# Fitting a helical minibinder to an acidic site on a HicB-like antitoxin

The site posed a mixed chemical problem: aspartates and glutamates lay among exposed backbone groups and small nonpolar patches, so a binder had to accommodate charge, hydrogen bonding and packing on one surface. The target was a HicB-like antitoxin domain-containing protein from Enterobacterales. All structures were modelled, and every effect on binding was predicted from those models rather than measured.

Target sequence: MFNYLATVDYDEETDCYEISFPDFPDIQGVAYSEENIEMEAAETLIEGLNSFIASRTLIPIPSLLEKEAIKVHLPILSCLKIALHNAIIHTNTRKVDLARKLNLNLQQIDRLLDIEHASKVDTLEQALYLLGYDVNLTVSYNKSI

Starting minibinder, 91 residues: SPEEEAVRRLTLRQFQRFKKQYGKAAEAGDDEVAAKFLRVFAKKSRETPGVEFAADELEEMADEYEEGVVDRPEALALIEEVLEVLERLRQ

Here is the predicted structure of the unmutated complex.
């Protein structure tokens, strides 16, 4: 599970909450109220991460600890696309080769990697499996959140 | 360079997101939220080479939103002008 940290700073000039990401200095978000911070952080991060995918740049593993940071919980579909992107880079796999193995065309591979595009979980899991990765899901009870 | 293009691309996406946030508030008639995003847009424009020209006017429009006298088409046109400049600079 990719849980990236975000730090939040209230800006009196704008009466808004500035959202920064320690793992991504060039990604910044803004929420107009405290209630919007979590949703805005996730949406901002997702949009920024697509730039890494488009440039075939490795997406860093989340930092573990910062005082006063919040954890940004990305949708599972987004986590699978990040994992697939990094797996393609780590295995030095060409998109055309993955497309052939999945019986897909290049446009379908590009959509599969686009965090803002809906994709089937089964297809992402199959792609990861073909690259040598198993997908495991853990669900935990957290009464205090 | 690829790194410079990536930064410009992220900057453009950030401003496109500000436009979306402002537009949503303006369409809902939420003048207070719309003014907040105009001030965010102005602050970021002031800090971004090539689009500093818009900062003062965007803040004036935020003041007009708070006073209930804003010209919404004029505000959107200025935001679109900023985006057009950023798009040209990305090339």

Each step made one change to the best design so far.

## 1. F37I

Binder Phe37, in helix 2, rested against target Tyr32. Replacing it with isoleucine was predicted to be harmless, and the starting design stayed in place. Ile37 still met Tyr32, as binder Gln21 and Val40 now did, suggesting that this contact did not require an aromatic ring.

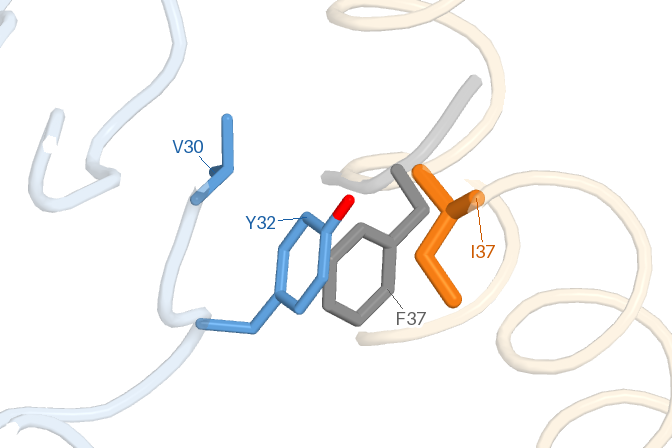
F37I beside target Val30 and Tyr32, with the old side chain gray, the new one orange and target residues blue. Each close-up shows one of several predicted models, with close polar atoms joined by dashes; a bond that most other predictions lack is treated as absent in the text.

## 2. K24R

Lys24, in binder helix 1, had no lasting contact with the target. Arginine was predicted to improve binding and was carried forward. Arg24 formed a salt bridge with target Glu43, perhaps because its longer side chain reached the carboxylate more easily.

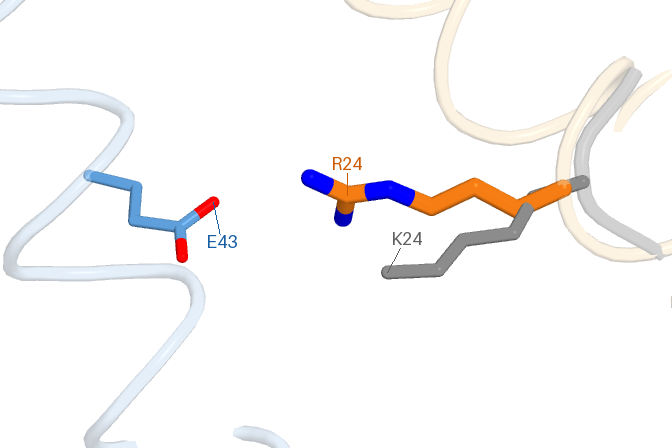
K24R with target Glu43.

## 3. V7T

Binder Val7, early in helix 1, only grazed target Asp26. With threonine, predicted binding was unchanged, so valine remained. Thr7 found no stable partner, consistent with a position at the margin of the interface.

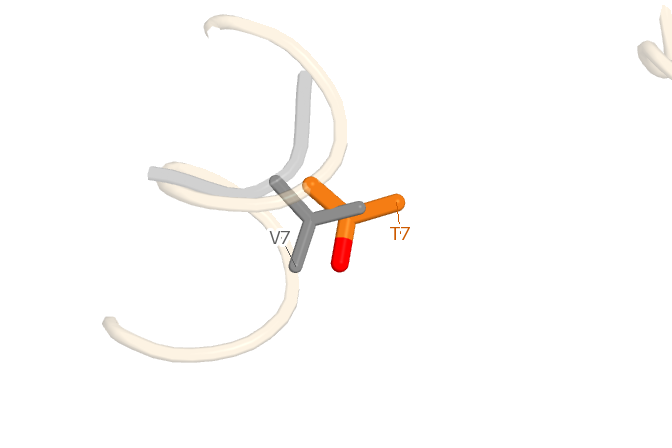
V7T, with the old binder overlaid on the new pose and no target residue near enough to draw.

## 4. R17G

From helix 1, binder Arg17 formed salt bridges with target Glu40, Glu43 and Glu47 and a hydrogen bond with Thr44. The change to glycine was predicted to impair binding severely and was dropped. Gly17 merely brushed target Val30, and the pose shifted, bringing binder Arg9 and Arg13 to target Asp26. The cause could have been the lost contacts, glycine's tendency to destabilize helices, or both.

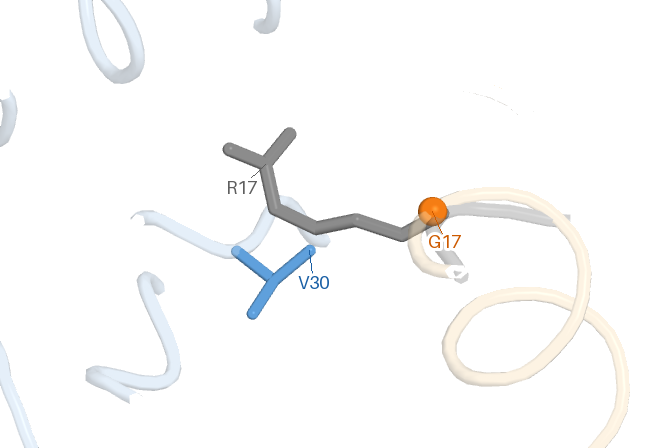
R17G near target Val30, with the old binder overlaid on the new pose.

## 5. R13F

Binder Arg13, in helix 1, lay against target Ser51 without forming a salt bridge. Phenylalanine here was expected to enhance affinity and joined Arg24 in the best design so far. Phe13 settled on target Glu47 and Gly48. Because glycine has no side chain, it probably left a shallow patch of helix that a flat ring could cover.

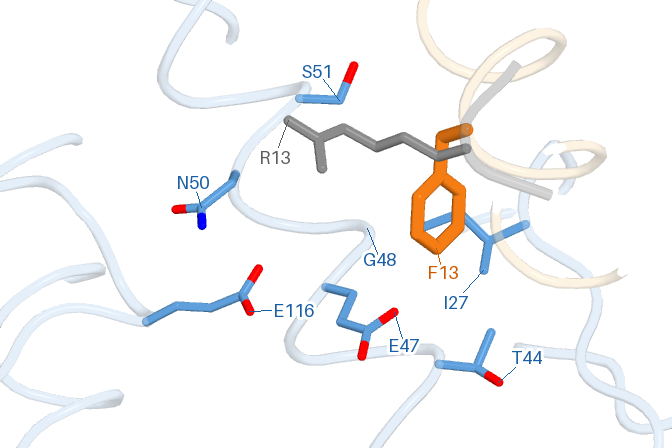
R13F among target residues including Thr44, Glu47, Gly48 and Ser51.

## 6. F37Y

This step added a hydroxyl to binder Phe37, which by now touched target Val30 and Tyr32. Predicted binding stayed about the same, and phenylalanine was retained. Tyr37 hydrogen-bonded to the Tyr32 backbone, but its Val30 contact disappeared and binder Gln14 lost hold of target Gln28. The gains and losses may have cancelled.

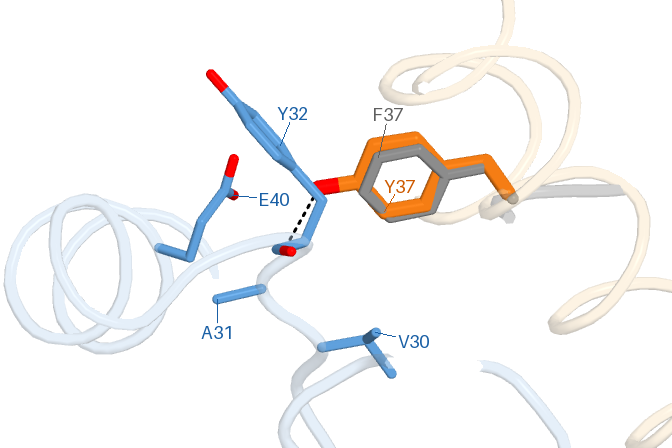
F37Y with target Val30, Ala31, Tyr32 and Glu40.

## 7. K36V

Binder Lys36, in helix 2, paired with the charge of target Asp15, touched Cys16 and hydrogen-bonded to the backbones of Asp15 and Tyr32. Substituting valine was predicted to be harmless, though it was not adopted. Val36 only skimmed target Thr14, Asp15 and Cys16. The lysine's polar bonds may have been worth little more than the interactions with water that they replaced.

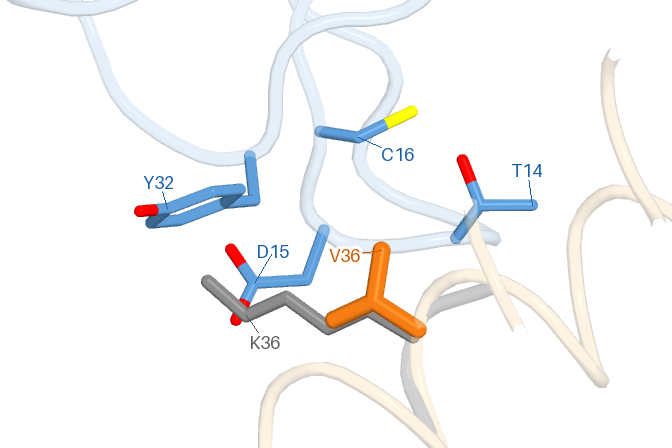
K36V with target Thr14, Asp15, Cys16 and Tyr32.

## 8. Q21Y

Gln21, in binder helix 1, hydrogen-bonded to target Glu40 and the backbone of Val30. With tyrosine, predicted binding was greatly reduced, and glutamine stayed. Tyr21 leaned on Glu40 and bonded to target Thr44, but the Val30 backbone bond was gone, as was the bond from binder Gln14 to the target Gln28 backbone. The bulky ring probably could not reproduce the amide's fit against the strand.

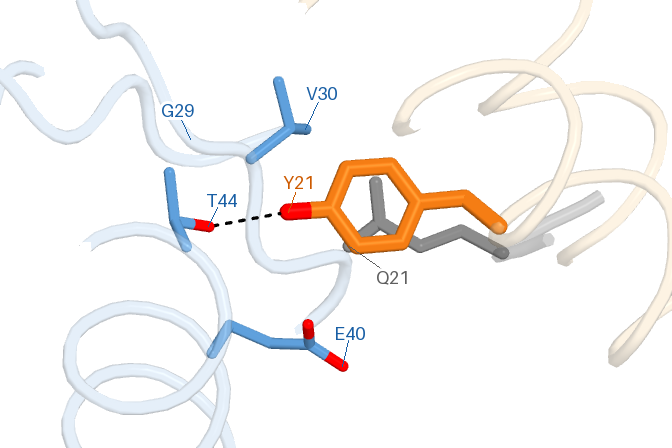
Q21Y with target Gly29, Val30, Glu40 and Thr44.

## 9. K43M

Binder Lys43, in helix 2, made salt bridges with target Asp11 and Glu18 and touched Glu13. Methionine was predicted to be harmful and was set aside. Met43 rested on target Thr14 instead. Since methionine is roughly lysine's size but neutral, the missing charge was the likely cause.

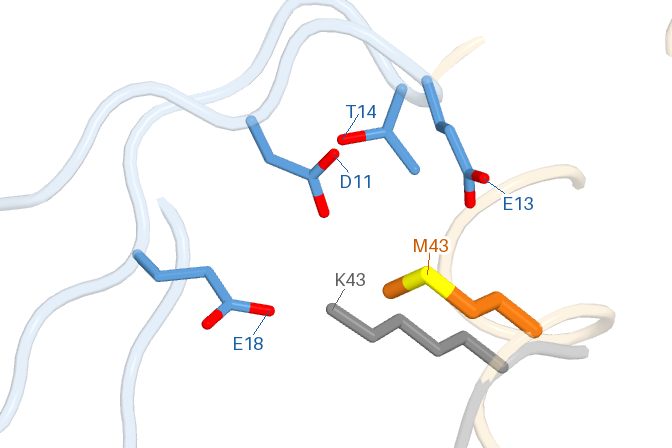
K43M with target Asp11, Glu13, Thr14 and Glu18.

## 10. R39I

Arg39, in binder helix 2, sat against target Thr14. Isoleucine left predicted binding unchanged and was not kept. Ile39 touched both Glu13 and Thr14 of the target, suggesting that contact with this loop needed no positive charge here.

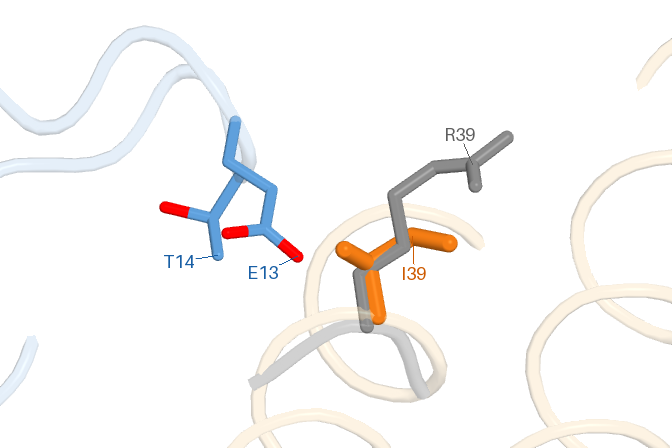
R39I with target Glu13 and Thr14.

## 11. Q14N

Binder Gln14, in helix 1, touched target Gln28 and hydrogen-bonded to its backbone. Shortening it to asparagine was predicted to be helpful, and the change was carried forward. Asn14 bonded to the backbones of both Asp26 and Gln28 and lay against target Ile27 and Gln28, while binder Arg9 gained contacts with target Ser51 and Ser55. The shorter amide apparently matched this stretch of backbone better.

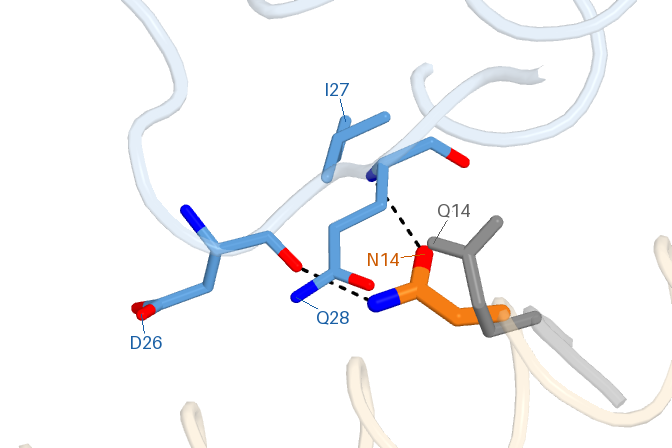
Q14N with target Asp26, Ile27 and Gln28.

## 12. R17T

Binder Arg17 still engaged target Glu40, Glu43, Thr44 and Glu47. Exchanging it for threonine was predicted to be harmless, with no gain to carry forward. Thr17 made only faint contact with Thr44 and Glu47. The salt bridges therefore seemed dispensable in this design. Glycine's penalty in step 4 may have come from flexibility or the lack of any side chain, although that variant also lacked Phe13 and Asn14.

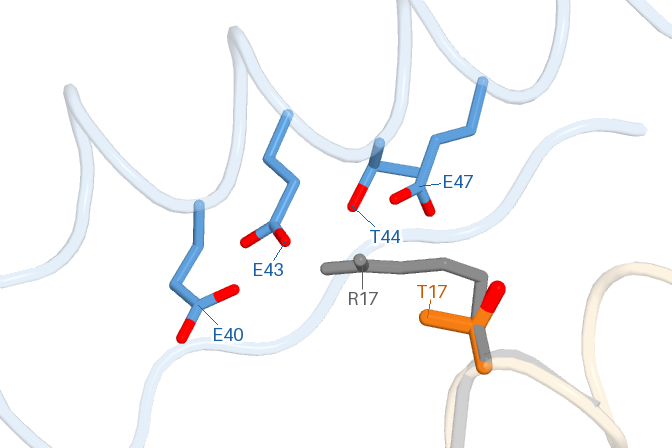
R17T with target Glu40, Glu43, Thr44 and Glu47.

## 13. L10R

Leu10, in binder helix 1, nestled against target Asp26, Ile27 and Phe52. Arginine was expected to reduce affinity, so leucine remained. Arg10 still touched Asp26 and Phe52 but lost Ile27 and formed no salt bridge, and binder Arg9 lost its bond to target Ser51. This partly nonpolar patch probably suited a hydrocarbon better than a charged group.

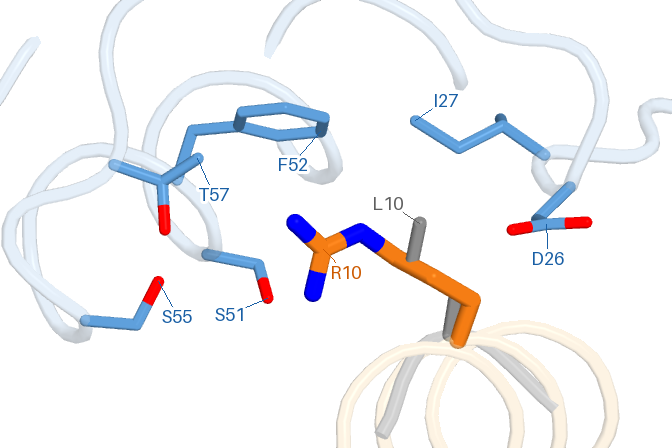
L10R among target residues including Asp26, Ile27, Ser51 and Phe52.

## 14. K20N

Binder Lys20, in helix 1, formed a salt bridge with target Glu47. Predicted binding was unchanged with asparagine, and lysine stayed. Asn20 had no persistent partner, and the bridge from binder Arg24 to target Glu43 also vanished. Neither pairing seemed essential by this stage, so that bridge may not fully explain step 2.

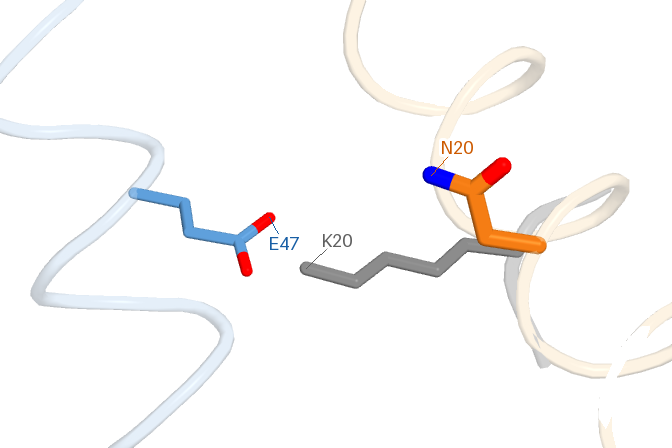
K20N with target Glu47.

## 15. R39H

Histidine replaced binder Arg39, which still lay on target Thr14. The change was predicted to be harmless and was not taken up. His39 preserved the Thr14 contact, as isoleucine had, pointing to a position tolerant of varied shapes.

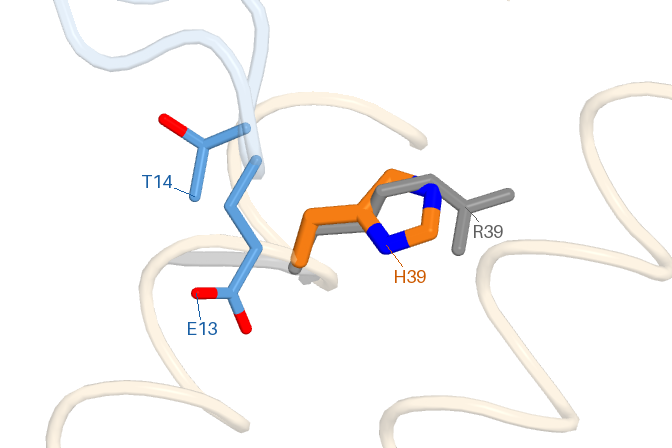
R39H with target Glu13 and Thr14.

## 16. R17Q

Glutamine replaced binder Arg17 opposite target Thr44 and the glutamate cluster. Predicted binding was essentially unchanged, and arginine was retained. Gln17 touched and hydrogen-bonded to target Glu47, while binder Lys20 gained a salt bridge with Glu43. As with threonine, a neutral side chain appeared sufficient.

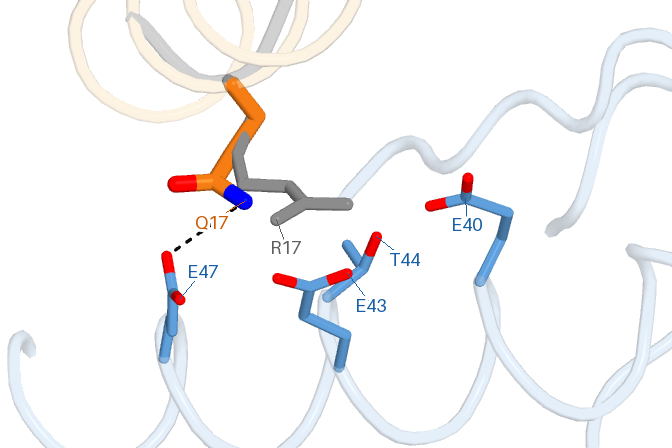
R17Q with target Glu40, Glu43, Thr44 and Glu47.

## The final design and what the predictions favored

The best design overall carried R13F, Q14N and K24R. Its predicted binding was greatly improved over the start, and its interface was modelled with confidence.

Final sequence: SPEEEAVRRLTLFNFQRFKKQYGRAAEAGDDEVAAKFLRVFAKKSRETPGVEFAADELEEMADEYEEGVVDRPEALALIEEVLEVLERLRQ

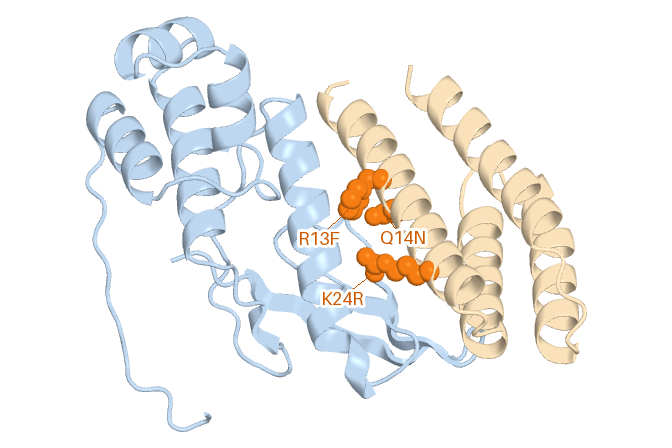
The final complex, with the target pale blue, the binder pale orange and the side chains changed by R13F, Q14N and K24R as orange spheres.

Along binder helix 1, the predictions favored nonpolar packing beside well-placed amides: leucine at position 10 against target Ile27 and Phe52, phenylalanine at 13 over Gly48, and asparagine at 14 and glutamine at 21 bonding to the target backbone from Asp26 to Val30. They also favored arginine over lysine at 24 and, in helix 2, a positive charge at 43 facing target Asp11 and Glu18.

Despite the site's acidity, not every salt bridge appeared necessary. Binder positions 17, 20 and 36 each accepted a neutral side chain, and 7, 37 and 39 tolerated the replacements tried, though only one change was tested at a time. The changes to avoid, by these predictions, were glycine at 17 and tyrosine at 21 above all, followed by arginine in the nonpolar contact at 10 and neutral methionine at 43.